# Fitting a minibinder to RuvC

Our target is the bacterial crossover junction endodeoxyribonuclease RuvC: MDTSRGTASSPRPRVALGIDPGTAIVGYAVVMAQGSDYNMLACDVITTPAKMPLAQRLQLIYEGLSNIIATFKPDEAAMEELFFAKNARTAMTVGQARGVAMLALANGGLSVAEYTPKQVKQAVTGYGGAGKEQVGEMVRILLKLRAVPRPDDAADAAAVAICHLNTIPYTKSFASYTESSR

Our starting design is a 63-residue minibinder: MKKTKKEAVEKLKKAMKENGKELTDINAKIIVNMLAGAGYTGDIVEISEEDFKKYVKIAVDYL

Let's get to know the site. Its middle is a stretch of target strand running from N39 to V45. On one side lies a helix carrying N67, I68, T71 and F72, and on the other a loop carrying R146 and R150. The binder meets this surface with its second and third helices and the loop between them.

Both the structures and the outcomes we discuss are computed, with nothing measured at the bench. At each step, a script mutates the best design so far, which we call the incumbent. Mutations always belong to the binder.

## The central strand and its neighbors

We begin with M34Y. In the binder's second helix, M34 lies across target residues M40, L41, A42 and C43. With the incumbent as the baseline, M34Y keeps predicted affinity about level. The tyrosine covers the same residues and adds a hydrogen bond to the target's M40 backbone, while binder A38 loses touch with target C43. Apparently either side chain can cover this strand, and an extra hydrogen bond need not bring a net gain. We keep the starting design.

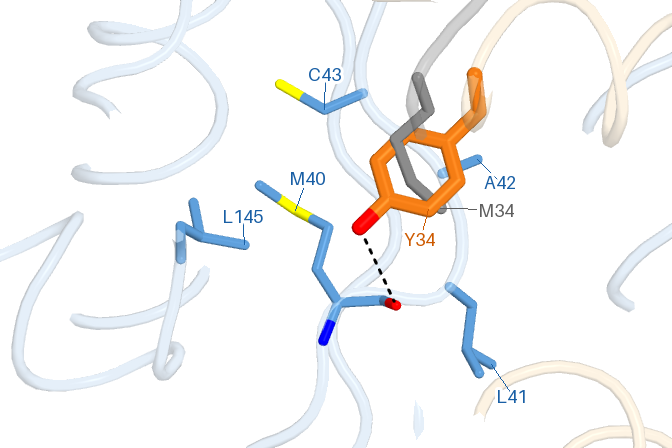
M34Y, with the old side chain in gray, the new one in orange, and target residues M40 to C43 and L145 in blue. Here and below, any dashes link polar atoms that lie close in one sampled model; some don't hold up in repeat predictions, and the text doesn't count them.

Next comes I58V+Y62N, in the third helix. I58 touches target M32 and N39, while Y62 rests against target V15, M32 and L41 and hydrogen-bonds to the K73 backbone. The predicted outcome for binding is a steep decline, and the variant cannot be placed reliably on the target. Both side chains shrink, so lost nonpolar contact is a likely cause, though we cannot divide the blame.

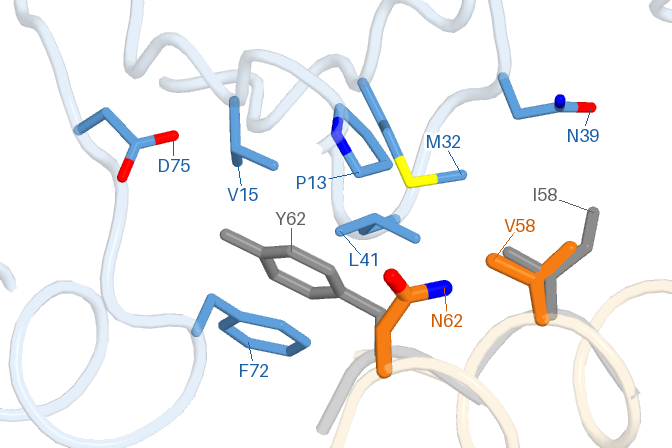
I58V+Y62N laid onto the earlier design's pose, near target V15, M32, N39 and L41.

Now take M34E+D51E. M34 covers the target strand, and D51 forms a salt bridge with target R146. With this pair, predicted binding suffers badly, and again no dependable pose emerges. D51E preserves its charge, whereas M34E brings a carboxylate onto a largely nonpolar patch. That makes M34E the likelier culprit, but neither is tested alone.

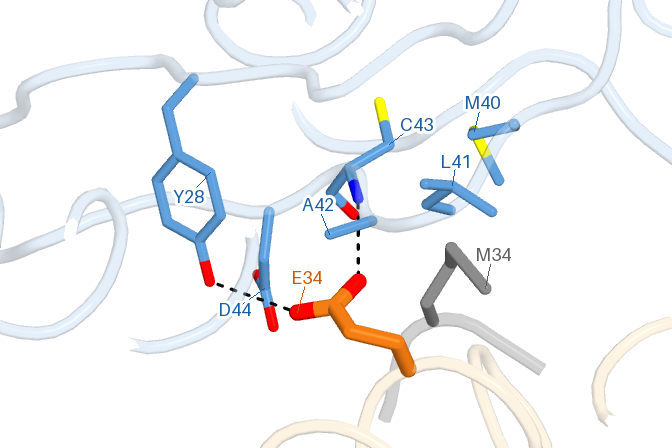
M34E beside target Y28 and the strand from M40 to D44.

In A38G, we mutate a loop alanine that touches target C43 and P149. We'd expect this variant to bind more strongly than the incumbent. The glycine only grazes target R150, so added contact does not explain the gain. Perhaps removing the methyl group relieves crowding, or lets the loop adopt a backbone shape that glycine reaches more easily. We carry A38G forward.

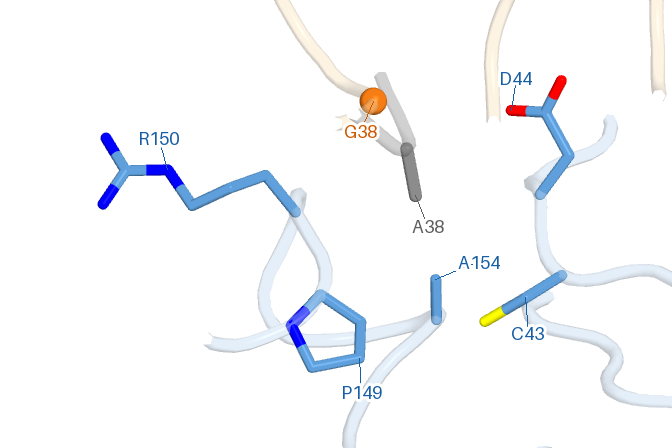
A38G among target C43, D44, P149 and R150.

## Where the helices meet the target

Consider N27Q. The binder's N27 hydrogen-bonds to N67 and T71 on the target helix, and also leans against T71. Basically, N27Q pushes predicted binding downward. The glutamine still touches T71 but makes neither hydrogen bond, and some backbone bonds rearrange elsewhere. Its extra methylene may carry the amide past its partners in this setting. The incumbent stands.

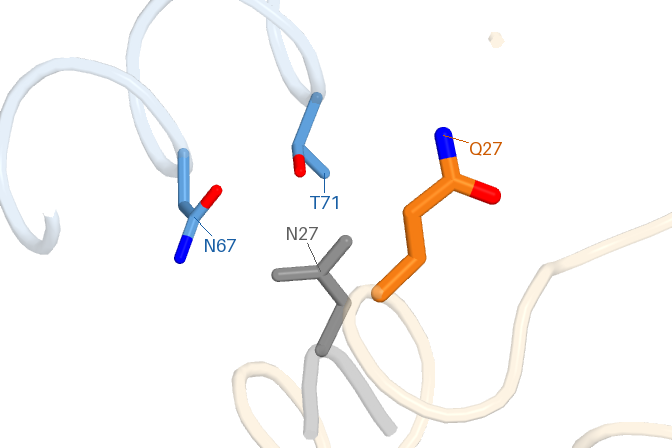
N27Q facing target N67 and T71.

The next step is M34Y+I58L+A59Y. M34 lies on the target strand, I58 touches target N39, and A59 has no consistent partner. Taken as a whole, this trio appears to favor binding in the prediction, and it becomes the incumbent.

Y34 keeps the methionine's contacts, L58 reaches target L41 as well as N39, and Y59 both rests on L41 and hydrogen-bonds to its backbone. Elsewhere, binder I26 and I30 gain contact with the target helix, while some hydrogen bonds disappear, including the one from binder N27 to target N67. Better coverage of L41 is a plausible explanation, especially as M34Y was neutral earlier, but no single mutation can claim the credit.

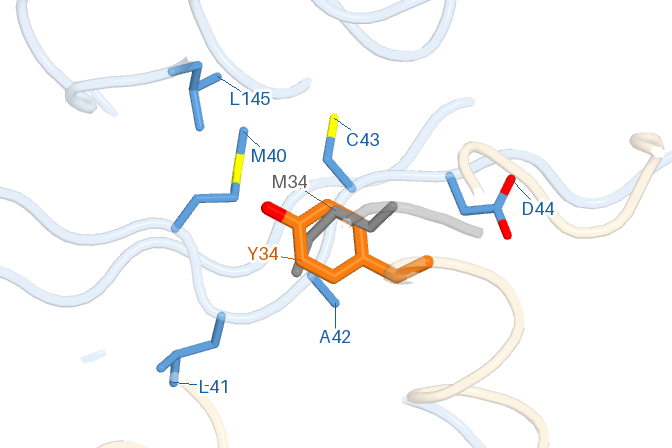
M34Y, one mutation of the trio, against target M40 to D44 and L145.

What about Y34V? The tyrosine spans target M40 through C43. Relative to the incumbent, Y34V lowers predicted affinity. Valine reaches only M40 and A42, and the binder settles into a different position, with its I30 leaving target N67 and I68. A short, branched side chain probably cannot span the strand as methionine and tyrosine do. We keep Y34.

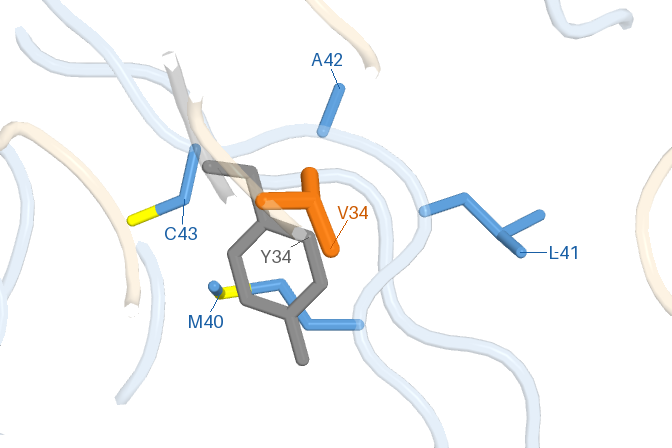
Y34V over target M40 to C43, with the old binder laid onto the new pose.

We turn to Y55I, where the tyrosine now only brushes target M40. The computed outcome is a sharp decline in binding. Isoleucine brushes M40 too, so the contacts leave this unexplained. One possibility is that branching close to the backbone sits poorly at this point in the binder's helix.

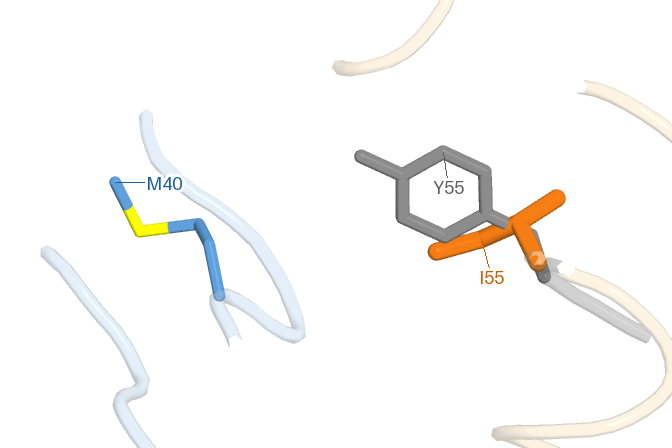
Y55I next to target M40.

Then comes Y40V+Y59F+L63Q. Binder Y40 touches target P151 and hydrogen-bonds to the R150 backbone, Y59 engages target L41, and L63 touches target F72. Under these mutations, modelled binding suffers. V40 has no lasting contact, F59 trades L41 for F72, and Q63 merely skims target T71 to K73. Binder Y55 takes over the bond to L41, apparently without making up the difference. The lost hydroxyls and the lost leucine could each contribute.

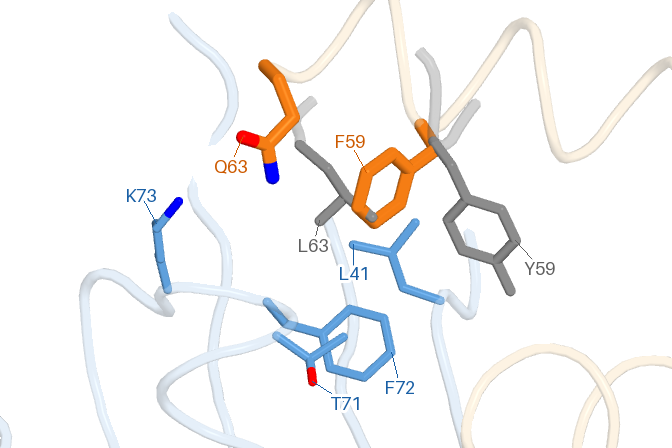
Y59F and L63Q near target L41, T71, F72 and K73.

## The target helix and the strand's edge

Our next mutation is I30D. The binder's I30 nestles against target N67, I68 and F72. For this variant, we'd expect binding to be far weaker than the incumbent's. No trustworthy pose is found. The likely problem is that burying aspartate beside isoleucine and phenylalanine strips water from a charge and offers little in return.

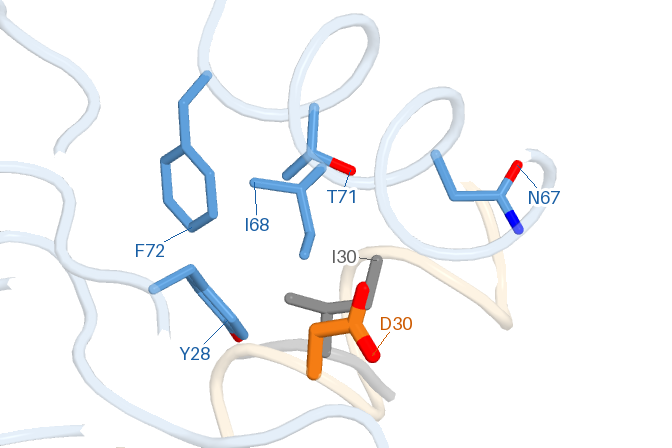
I30D laid onto the earlier design's pose, near target N67, I68, T71 and F72.

Now consider N27Q+Y55Q. At this stage, N27 touches and hydrogen-bonds to target T71, and Y55 makes glancing contact with target M40. Basically, the pair pushes predicted binding upward, and we carry both mutations forward.

Q27 keeps the contact with T71 without the hydrogen bond, while Q55 bonds to the M40 backbone. A flexible amide is well suited to a strand's exposed backbone groups. Since N27Q alone was unfavorable, it is tempting to credit Y55Q. But the background has changed: N27 had already lost its bond to target N67, so replacing it may now cost less.

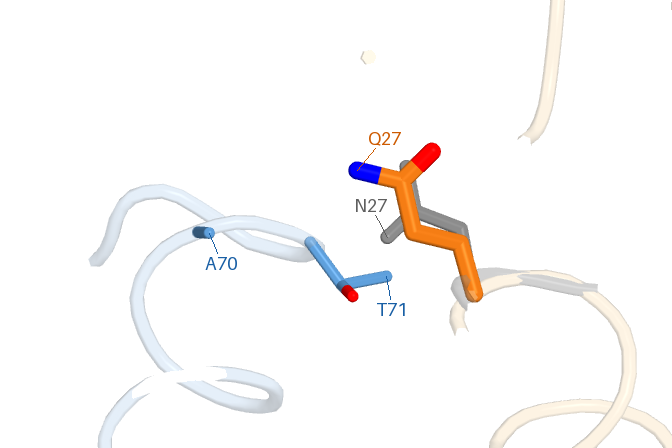
N27Q beside target A70 and T71.

With I30L+G38D, we mutate the isoleucine against target N67, I68 and F72, and the glycine that skirts target C43, D44 and R150. Together, they appear to strongly disfavor binding in the prediction. L30 retains its partners and adds target T71. D38 finds no stable partner, and the backbone of binder G39 loses its hydrogen bond to target D44. I suspect the loop, where aspartate adds bulk and a negative charge near D44, but leucine is not cleared.

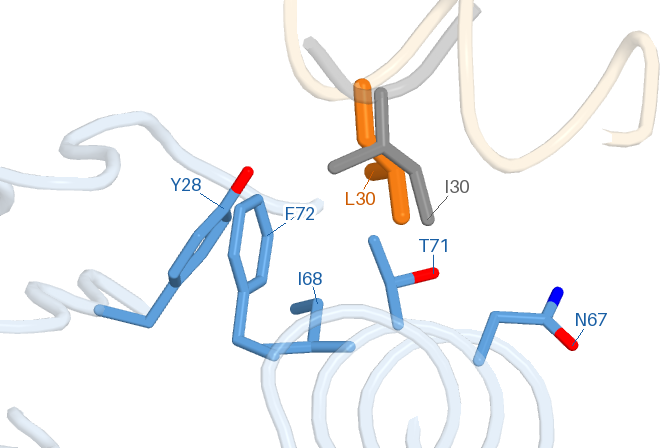
I30L against target N67, I68, T71 and F72.

Next is I30E+L63P. Both original residues touch target F72, and I30 also meets N67 and I68. Against the incumbent, this pair greatly lowers predicted affinity, leaving no reliable pose to inspect. Glutamate probably pays the same burial penalty as aspartate, while proline may distort the end of the binder's third helix. Either could be responsible.

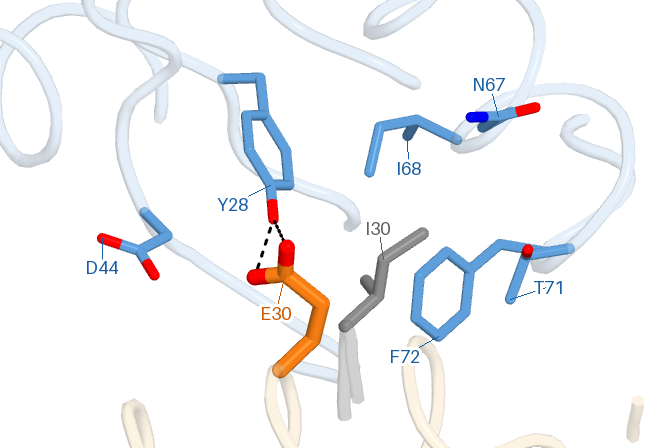
I30E near target Y28, N67, I68 and F72.

Take L58N, at a leucine that rests against target N39. The predicted result for binding is a large decline. The asparagine holds no regular contact with the target, and binder Q55 loses its bond to the target's M40 backbone. Leucine may be steadying this part of the helix against the strand, a job that the more polar, less helix-friendly asparagine would do poorly.

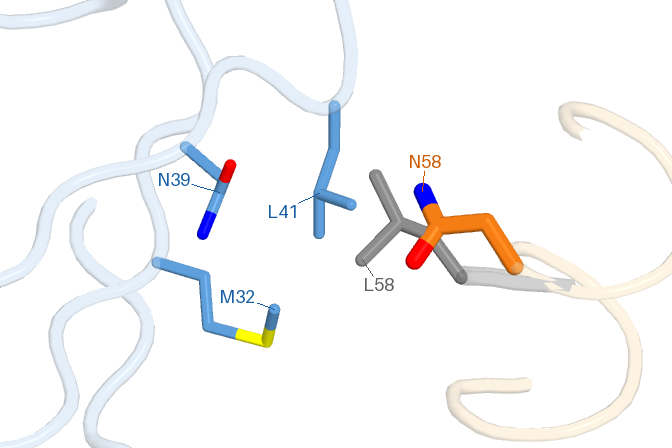
L58N near target M32, N39 and L41.

We return to the isoleucine on target N67, I68 and F72, this time with I30F. Here, computed binding suffers. Phenylalanine keeps N67 and I68 but loses F72. Being hydrophobic is apparently not enough, and the flat, bulky ring seems to fit this spot less well than isoleucine. I30 stays.

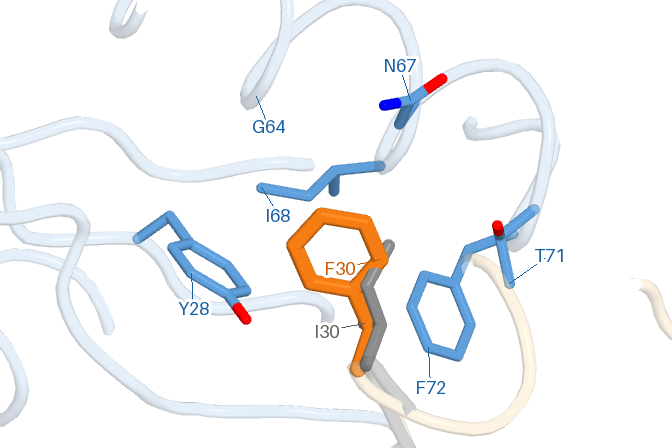
I30F among target G64, N67, I68, T71 and F72.

## The target loop and the strand's face

Now try D51W, at the aspartate paired with target R146. We'd expect this variant to bind more weakly than the incumbent. Tryptophan finds no settled contact, and binder I30 also slips away from target I68. The simplest reading is that we give up a useful salt bridge and get nothing for the larger side chain.

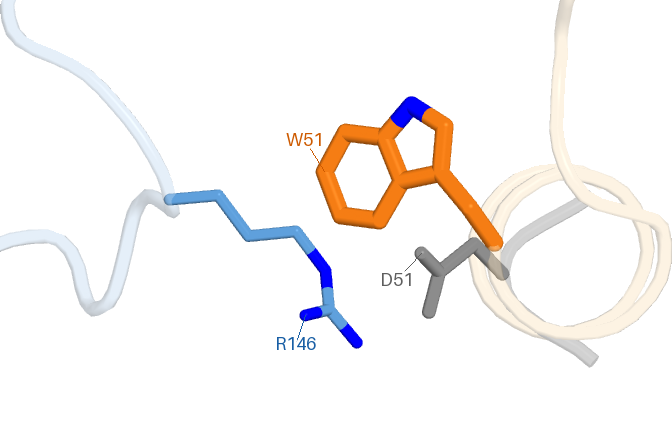
D51W beside target R146.

In Y34L+Y62V, two tyrosines are replaced. Y34 spans target M40 through C43, while Y62 touches target V15, M32 and L41 and bonds to the backbones of F72 and K73. In short, the pair pushes predicted binding sharply downward. L34 no longer reaches C43, and V62 retains only M32. The binder also moves, loosening its contact with the target helix. The smaller side chains probably lack the necessary reach, though their separate costs are unknown.

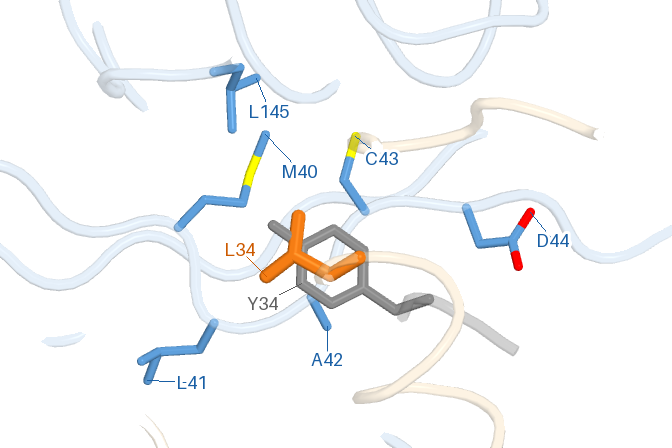
Y34L over target M40 to D44 and L145.

Consider K3M+Y40N+G42S. None of these binder residues is in sustained contact with the target, as Y40 has by now lost its earlier partners. Taken together, the mutations appear binding-neutral in the prediction. Their replacements do not engage the target either, which probably explains why so little changes. We keep the incumbent.

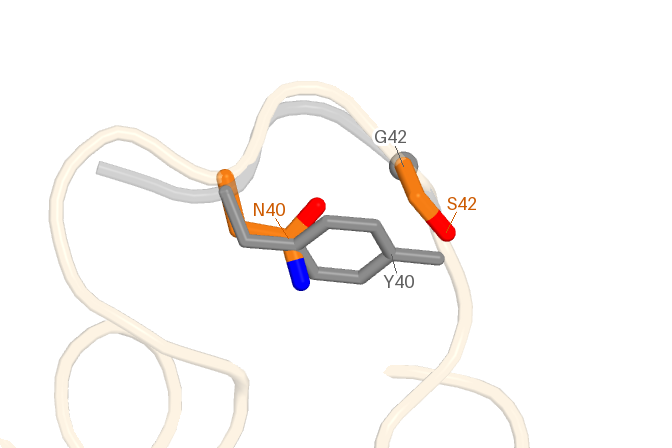
Y40N and G42S, with no target residue close enough to be drawn.

## The interface as a whole

The best design overall carries N27Q+M34Y+A38G+Y55Q+I58L+A59Y. It is predicted to bind far better than the starting design, and its interface is modelled with confidence.

Here is its sequence: MKKTKKEAVEKLKKAMKENGKELTDIQAKIIVNYLAGGGYTGDIVEISEEDFKKQVKLYVDYL

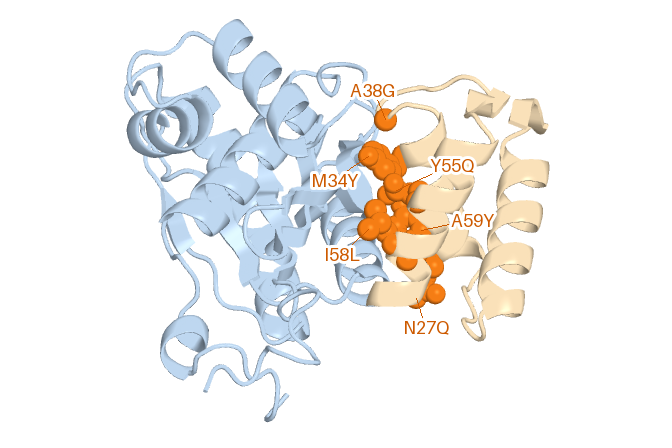
The whole final complex, with the target in pale blue, the binder in pale orange, and side chains that differ from the start as orange spheres.

So what does RuvC want from a binder? Against the target helix, the predictions favor aliphatic side chains: isoleucine at binder position 30, with I31 and L63 joining it around target F72. Across the central strand, they favor a long, largely nonpolar residue at position 34, either tyrosine or methionine.

From the third helix, they favor nonpolar contact combined with hydrogen bonds to the target's backbone. L58 supplies the first, Q55 the second, and Y59 and Y62 both, although much of this evidence comes from grouped mutations. Near the target loop, they favor glycine at position 38 and an aspartate at 51 to pair with target R146.

The predictions argue against a negative charge or a phenylalanine at 30, a short side chain at 34, isoleucine at 55 and asparagine at 58. With less certainty, they also argue against acidic residues at 34 and 38, and against shrinking Y62. They favor a binder that reaches the target's strand and helix together, keeping its charges away from the nonpolar patches.